How does a small protein hold on to a surface that is both oily and positively charged? The site on Gll3109, a protein from Gloeobacterales, poses that problem. One of its helices exposes leucine, valine and tyrosine, which favor shelter from water, while nearby arginines and a lysine need water or polar partners.

The target sequence is: MAKNKRTSQTPRQIPPGLPPVGPNRVVRLDPQAVLEAGNRVRIVDCRSASERRLMTIAGAVPFDARNFEINNPNKGVPVVCVSWLGGRSLVAAYRLAKQGYTAYDLKGGLAAWKTAGYPTIRAL

The starting binder, a minibinder of 73 residues, is: MTKDEFRKKWLDRFKEKLKEMSGSEAFMLAMEEMEDELDESDFSSEDRADLFNDLLAMFIKTQEELGKDEFGF

In silico complex, binder last:
Amino acid sequence: MAKNKRTSQTPRQIPPGLPPVGPNRVVRLDPQAVLEAGNRVRIVDCRSASERRLMTIAGAVPFDARNFEINNPNKGVPVVCVSWLGGRSLVAAYRLAKQGYTAYDLKGGLAAWKTAGYPTIRAL
Amino acid sequence: MTKDEFRKKWLDRFKEKLKEMSGSEAFMLAMEEMEDELDESDFSSEDRADLFNDLLAMFIKTQEELGKDEFGF
């Protein structure tokens, strides 16, 4: 007799090559680490809607302090918060970590990302 | 330098910056300068992670208490 428990809970998933981050903590990542993580993390763009429309990282979702958890209920996917220089997003990452997300911040922000030559898009 | 001394030094530095510039600029510079000092320190990697996260929380709390939270969340 086999009782199939398909809902076995997986602990936080840390993508290969990323440093571990514990509950209620934030780790900042260099742009290369974020690029290499690819779609295994969710990019959270903490800038205004107008800033995001002009330029963002493909697949990024907006940070919304009030509704983020409702709109992004899967806490098994690590988040990487981004802003232009990395200050605003670090505060956002701290808040998401306290809500139970595995939270990273892009060190140096989108400015560092662009300086490294990494791709951005116009969000349509 | 002890962890307690490091935390007090950087909290005091942050409060001084808050008197001189915007909350967002003070936060960004204090975090960057503090991280640079951690990277050059003799603290263990565990202690560096502790200090980084302690000061992150302390800076956010200090901004809120002083009404200098300019990030718009």
């Amino acid at each position: 007799m086999a009782k199939n428990k398909r809902t076995s809970q997986t602990p936080r998933q840390i993508p290969p090559g990323l440093p571990p981050v514990g509950p209620n903590r934030v780790v900042r990542l260099d742009p290369q680490a974020v690029l290499e993580a690819g779609n295994r993390v969710r990019i959270v763009d903490c800038r205004s809607a107008s800033e995001r429309r002009l330029m963002t990282i493909a697949g990024a979702v907006p940070f919304d302090a009030r509704n983020f958890e409702i709109n992004n209920p899967n806490k098994g996917v690590p988040v990487v918060c981004v802003s232009w220089l990395g200050g605003r997003s670090l505060v956002a990452a701290y808040r998401l970590a306290k809500q139970g997300y595995t939270a990273y911040d892009l060190k140096g922000g989108l400015a560092a990302w662009k300086t490294a030559g990494y791709p951005t898009i116009r969000a349509l | 330098m002890t962890k307690d001394e490091f935390r007090k030094k950087w909290l005091d530095r942050f409060k001084e910056k808050l008197k001189e510039m915007s909350g967002s600029e003070a936060f960004m510079l204090a975090m960057e300068e503090m991280e640079d000092e951690l990277d050059e320190s003799d603290f263990s990697s565990e202690d560096r992670a502790d200090l980084f996260n302690d000061l992150l929380a302390m800076f956010i709390k200090t901004q809120e208490e002083l009404g200098k939270d300019e990030f718009g969340f």

All structures here are predictions, and each effect comes from comparing computed interfaces, with nothing measured. The binder meets the target through its second and third helices and its terminal loop. Every variant is compared with the reference, the best design so far, which at first is the starting binder.

What happens when A49K, I60Q and F71V are made together? The binder's Ala49 shares a backbone hydrogen bond with target Arg25, Ile60 rests on target Val91 and Tyr94, and Phe71 covers target Gly87, Arg88 and Val91, also making a backbone hydrogen bond with Arg88. Predicted affinity falls sharply, and the variant cannot be placed reliably. Lost nonpolar cover and a lysine near an arginine could both contribute.

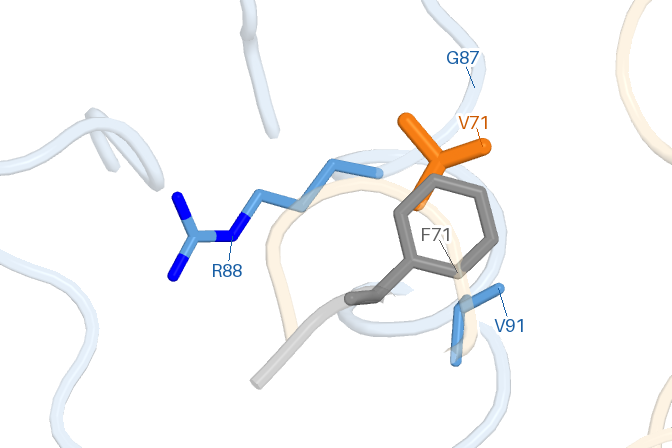
F71V is overlaid on the earlier pose beside target Gly87, Arg88 and Val91, with the old side chain gray, the new one orange and target residues blue. Here and below, any dashes link polar atoms that lie close in one sampled model; the text counts only contacts that most of the models share.

How do M28L, E32D and M34Q fare on the second helix? Met28 lies against target Leu85 and Gly87, while Glu32 and Met34 have no lasting partner. The result is a predicted gain, and this variant becomes the reference. Leu28 keeps the Leu85 contact, Gln34 stays unengaged, and Asp32 forms a salt bridge with target Arg28. The binder's Glu35 and Asp39 also pair with target Lys107, though Phe71 leaves Gly87. Better charge pairing probably helps, but no single swap can be credited.

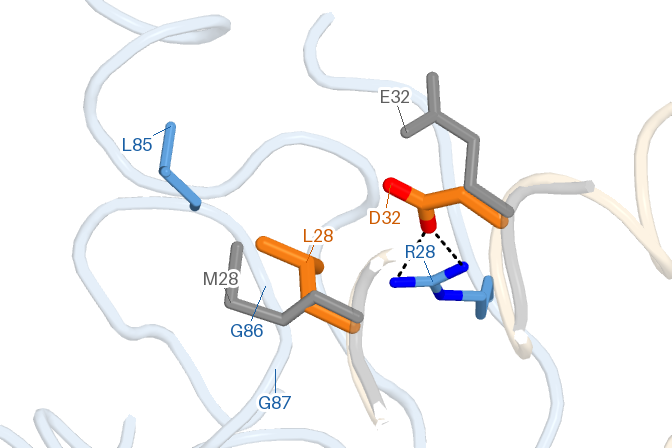
M28L and E32D are shown with target Arg28, Leu85, Gly86 and Gly87.

Can F27I and F52H stand in for two phenylalanines? Phe27 covers target Gly87, Leu90 and Val91, and Phe52 lies against target Arg28 and Leu90. The predicted loss is large, with no dependable arrangement of the complex. Isoleucine lacks the flat ring and histidine is smaller and more polar, so the pair may leave Leu90 poorly covered.

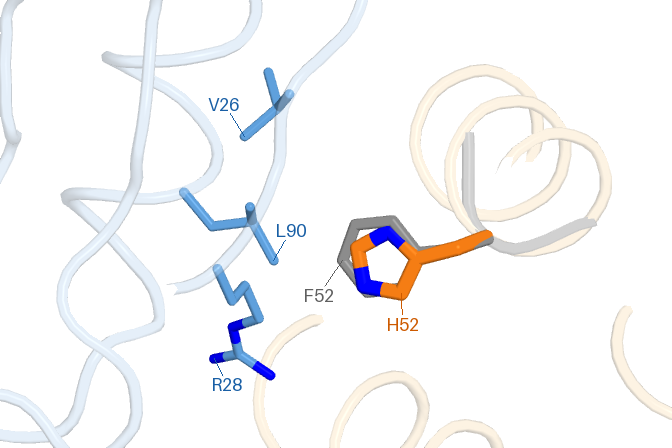
F52H is overlaid on the earlier pose near target Val26, Arg28 and Leu90.

What about E35D with N53R? Glu35 forms salt bridges with target Arg28 and Lys107. Asn53, on the third helix, leans on target Arg25 and hydrogen-bonds to the backbone of target Val26. Predicted affinity falls steeply, and the binder's position becomes uncertain. Aspartate may be too short to reach both partners, and the new arginine would bring positive charge close to Arg25.

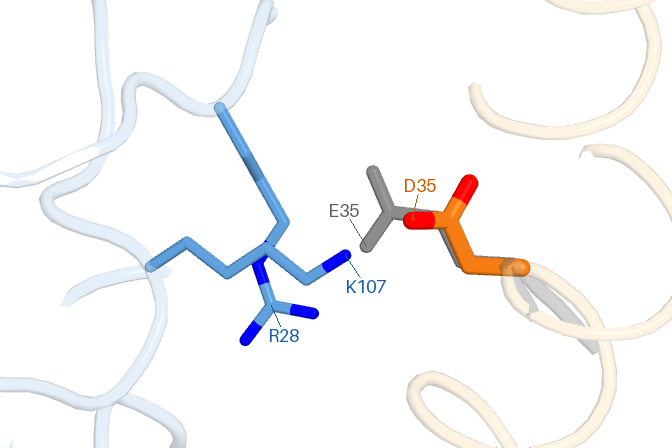
E35D is overlaid on the earlier pose with target Arg28 and Lys107.

How does the site respond to F27Y and L56R? Phe27 sits over target Gly87, Leu90 and Val91, and Leu56 nestles among target Val26, Leu90 and Tyr94. A large predicted loss follows, without a trustworthy model of the complex. Both swaps put polar groups into an oily region, and burying the arginine's charge is likely to be especially costly.

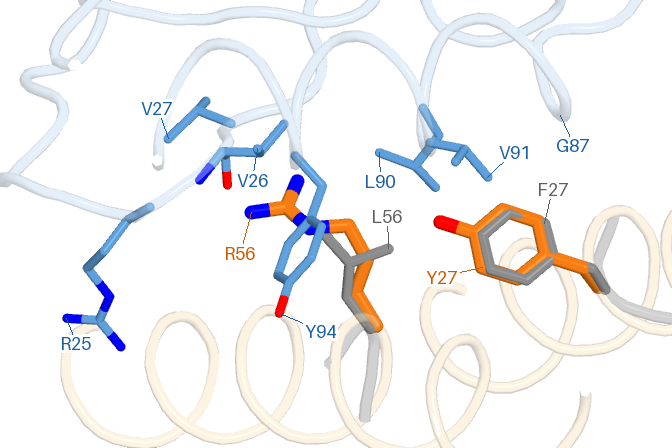
F27Y and L56R are overlaid on the earlier pose among target residues including Val26, Leu90, Val91 and Tyr94.

What do D69Q and F71L do in the terminal loop? In the reference, Asp69 has no steady partner, while Phe71 rests on target Arg88 and Val91. Predicted affinity falls a long way. Neither new residue holds the target, and binder Phe73 loses target Ala92. Farther off, the binder's Asp39 and Ala49 lose target Lys107 and Arg25, respectively. The ring at position 71 may anchor the loop in a way leucine cannot.

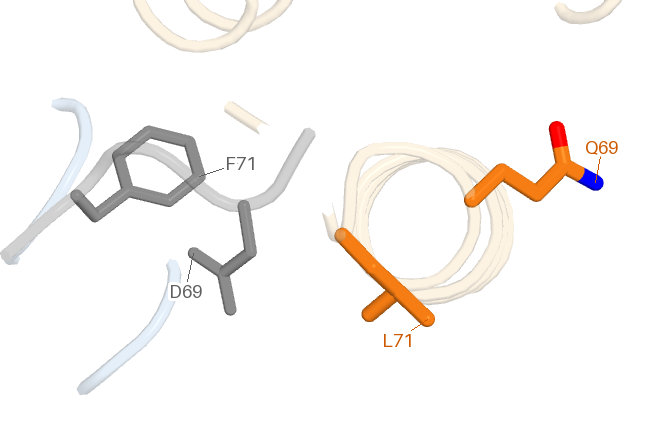
F71L and D69Q are shown with the old binder laid onto the new pose and no target residue near enough to draw.

Where do N53D and A57V lead? Asn53 touches target Arg25 and bonds to the Val26 backbone, and Ala57 sits against target Tyr94. They bring a large predicted loss, and no convincing binding position emerges. An acid beside an arginine looks attractive, but aspartate cannot donate a hydrogen bond as the amide can. Valine may also crowd Tyr94, and it suits a helix less well than alanine.

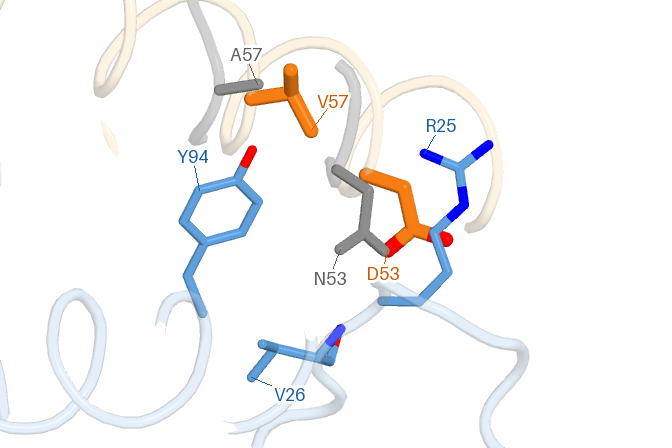
N53D and A57V are shown with target Arg25, Val26 and Tyr94.

What if F27Y is paired with F52L? Both original rings touch target Leu90, with Phe27 also on target Gly87 and Val91, and Phe52 on target Arg28. Predicted affinity falls markedly. Tyr27 gains a hydrogen bond to the Gly87 backbone and Leu52 still meets Arg28, but both leave Leu90. The binder's Leu28, Met31 and Asp32 lose their partners too. A new hydrogen bond apparently cannot repay so much lost packing.

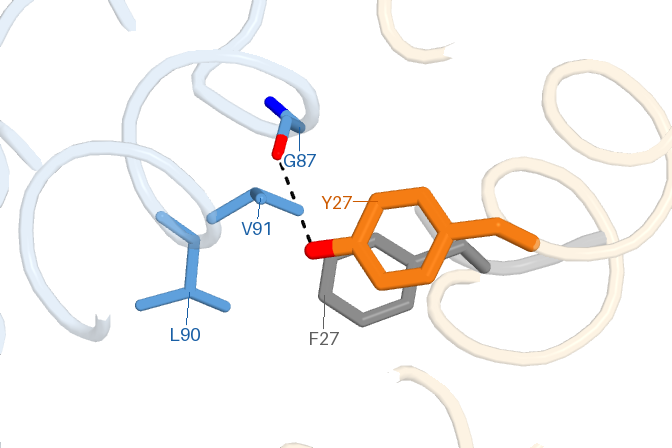
F27Y is shown with target Gly87, Leu90 and Val91.

How does the binder take N53E, F71A and F73M? Asn53 holds target Arg25 and Val26, Phe71 meets target Arg88 and Val91, and Phe73 fits among target Phe63, Arg88, Val91, Ala92 and Arg95. The predicted loss is severe, and the binder sits differently. Glu53 now lies against target Lys98, Ala71 only grazes target Gly87, and Met73 finds no stable partner. Removing both loop rings plausibly frees that end of the binder.

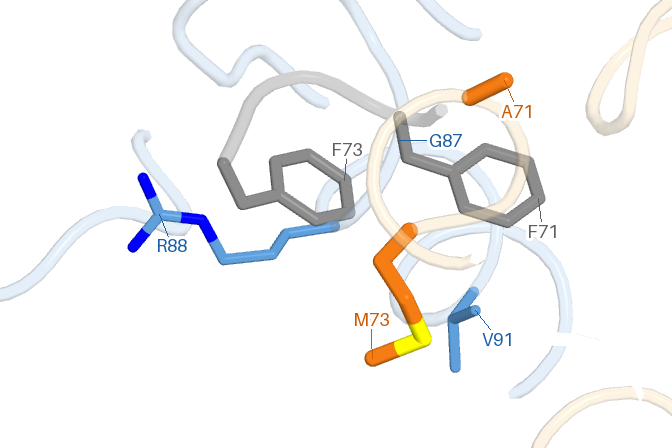
F73M and F71A are shown near target Gly87, Arg88 and Val91, with the old binder laid onto the new pose.

What comes of L28D, D32N and E35A? The binder's Leu28 touches target Leu85, Asp32 pairs with target Arg28, and Glu35 bridges target Arg28 and Lys107. Predicted affinity falls by a wide margin. Asp28 hydrogen-bonds to the backbone of target Gly87 and Asn32 to Arg28, while Ala35 scarcely reaches that arginine. Polar contacts therefore remain, but they seem a poor exchange for the salt bridges and the leucine contact.

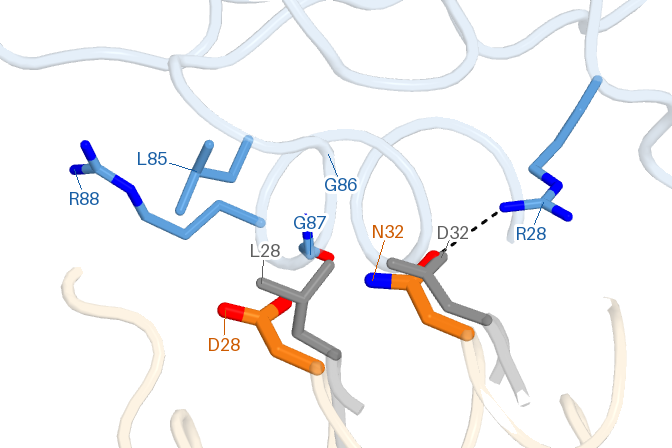
L28D and D32N are shown with target Arg28 and the stretch from Leu85 to Arg88.

How do E35K, F52L and I60M work out? Glu35 pairs with target Arg28 and Lys107, Phe52 meets target Arg28 and Leu90, and Ile60 covers target Val91 and Tyr94. This is a large predicted loss. Leu52 and Met60 keep those partners, Met60 adds target Arg95, and binder Phe59 reaches Val91. However, Lys35 merely brushes Lys107, and the binder's Phe27, Leu28 and Met31 each give up a contact. The charge reversal may push the second helix away.

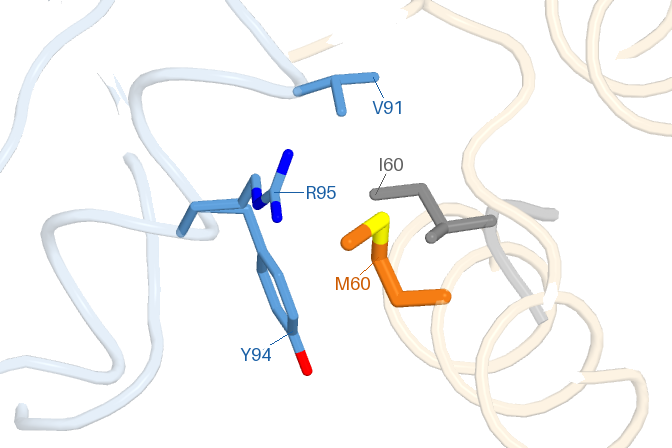
I60M is shown with target Val91, Tyr94 and Arg95.

And E35K alongside I60G and F71K? These replace the acid facing target Arg28 and Lys107, the isoleucine on target Val91 and Tyr94, and the ring on target Arg88 and Val91. Predicted affinity falls heavily, and the binder shifts position. Lys35 ends up against target Asn24 and the like-charged Arg25, Gly60 holds nothing, and Lys71 just skims target Leu85. Adding positive charge while uncovering Val91 probably undermines the original fit.

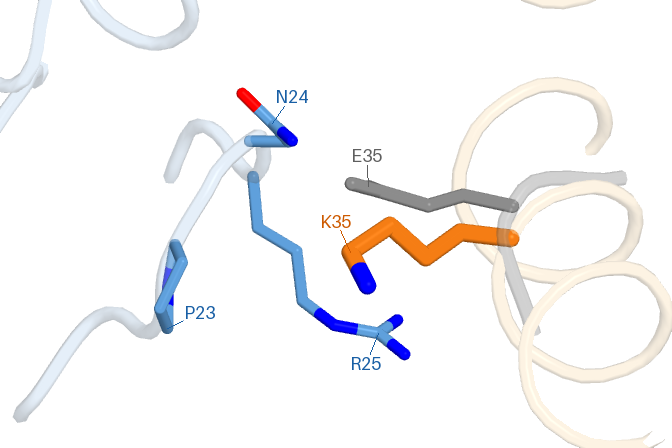
E35K is shown near target Pro23, Asn24 and Arg25, with the old binder laid onto the new pose.

What is the effect of L28A, N53D and A57S? The binder's Leu28 rests on target Leu85, Asn53 on target Arg25 and Val26, and Ala57 on target Tyr94. The predicted loss is large, leaving the complex ill defined. Alanine offers less oily surface, aspartate removes a hydrogen-bond donor, and serine puts a hydroxyl against a ring. Any of these could be responsible.

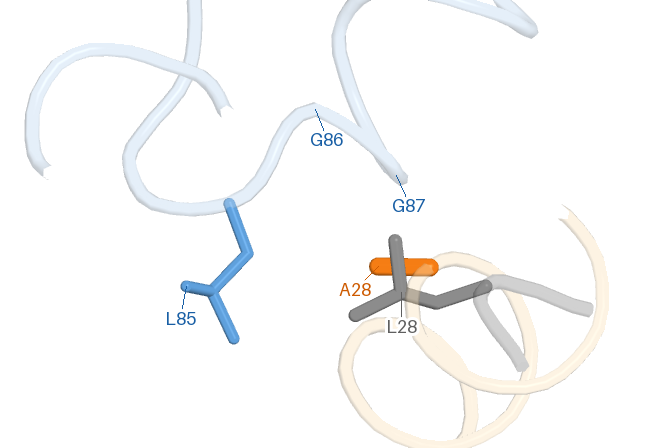
L28A is shown with target Leu85, Gly86 and Gly87.

What follows from F52Q, N53V and F73V? Phe52 lies on target Arg28 and Leu90, Asn53 bonds to the target's Val26 backbone, and Phe73 occupies the space bordered by target Phe63, Val91 and their neighbors. Predicted affinity falls drastically, and no reliable placement is found. Glutamine is a polar substitute for a ring, while valine can neither hydrogen-bond through its side chain nor, presumably, fill the space Phe73 leaves.

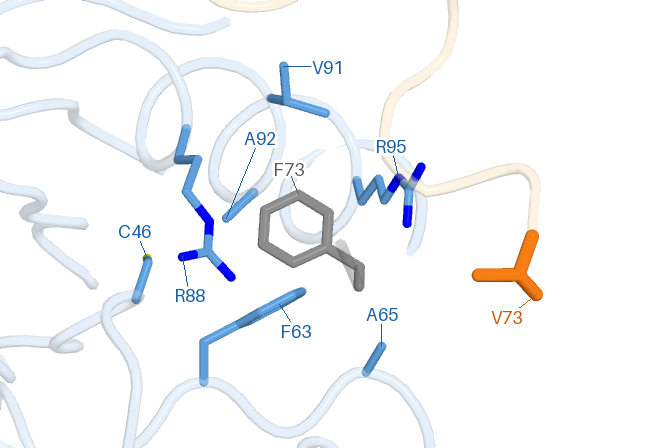
F73V is overlaid on the earlier pose among target residues including Phe63, Arg88, Val91, Ala92 and Arg95.

What do D32N and E70D bring? Asp32 forms a salt bridge with target Arg28, and Glu70 has no steady contact. Predicted affinity rises, making this variant the reference. Asn32 hydrogen-bonds to Arg28, and Asp70 remains unengaged. A neutral partner may suffice while binder Glu35 supplies the charge, which was missing when D32N came with E35A. Still, the contacts do not explain the gain, and either swap could account for it.

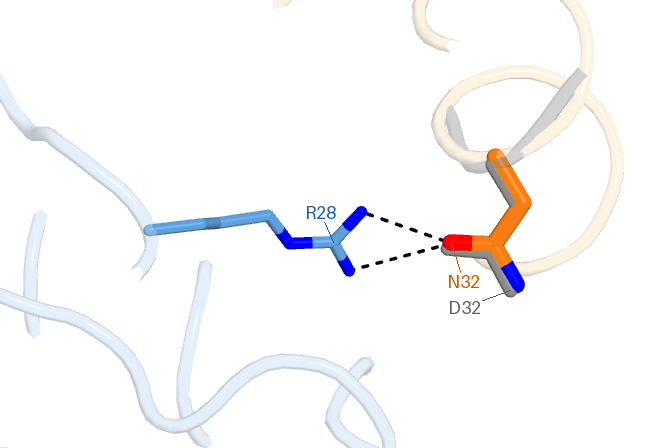
D32N is shown with target Arg28.

How do F52W and L56S compare with this reference? Phe52 touches target Arg28 and Leu90, and Leu56 contacts target Val26, Leu90 and Tyr94. They give a large predicted loss. Trp52 keeps the old ring's partners, but Ser56 retains only Tyr94, which binder Ala57 loses. Binder Asn53 gains a hydrogen bond to Tyr94, and Glu64 a salt bridge with target Arg95. These apparently cannot offset the hollow that serine is likely to leave.

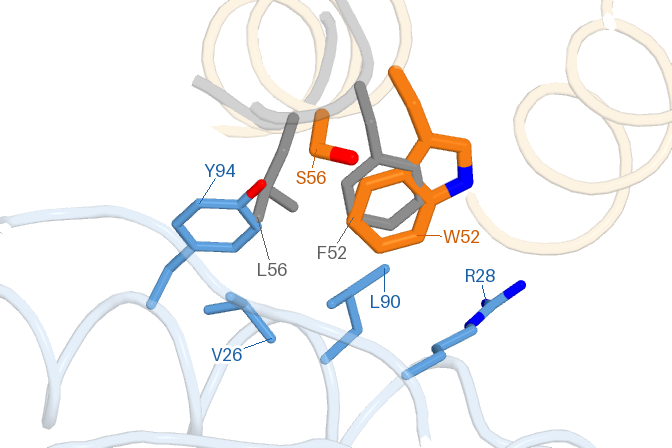
F52W and L56S are shown with target Val26, Arg28, Leu90 and Tyr94.

What happens with F52Y and F71V? Phe52 rests against target Arg28 and Leu90, and Phe71 against target Arg88 and Val91. Predicted affinity falls substantially. Tyr52 makes only a glancing contact with Leu90, and Val71 disengages. Binder Glu35 loses target Lys107, and Ala49 its backbone bond with target Arg25. The added hydroxyl may fit poorly, and valine seems too short to replace the loop's ring.

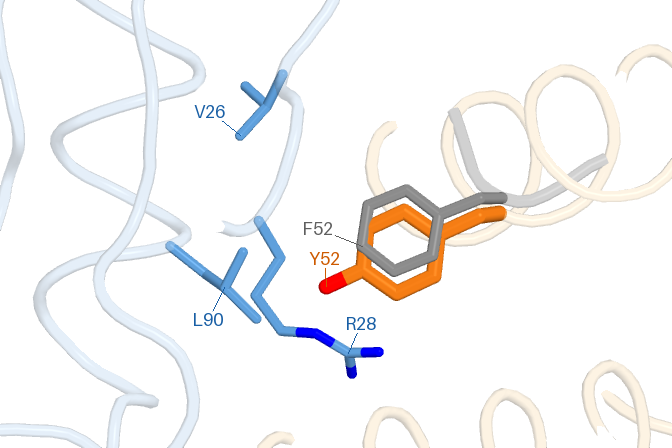
F52Y is shown with target Val26, Arg28 and Leu90.

The best design overall is the D32N and E70D variant, which also carries M28L and M34Q. It shows a large predicted gain over the start, and its interface is modelled with confidence.

Its sequence is: MTKDEFRKKWLDRFKEKLKEMSGSEAFLLAMNEQEDELDESDFSSEDRADLFNDLLAMFIKTQEELGKDDFGF

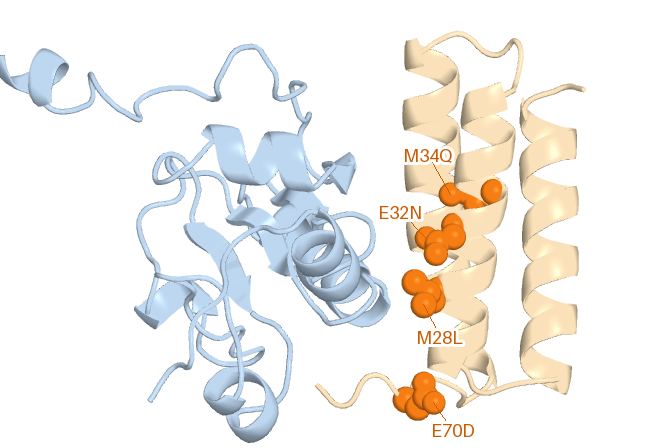
The final complex has the target in pale blue, the binder in pale orange and side chains that differ from the start as orange spheres.

So what does this target want? Because the swaps came in groups, the advice for each position is an inference. The predictions favor a continuous nonpolar cover over target Leu90, Val91 and Tyr94, supplied by the binder's Phe27, Met31, Phe52, Leu56, a small Ala57 and Ile60, with binder Leu28 on target Leu85. They also favor phenylalanines at loop positions 71 and 73, against target Arg88 and Val91.

Around that core, the predictions favor glutamate at binder position 35 for target Arg28 and Lys107, and a short polar partner for Arg28 at position 32. On the third helix, they favor keeping Asn53 for the target's Val26 backbone, with Ala49 and Asp50 beside target Arg25. They disfavor adding positive charge near these basic residues, replacing the phenylalanines, and shrinking the oily side chains or making them polar, even when a new hydrogen bond appears in return.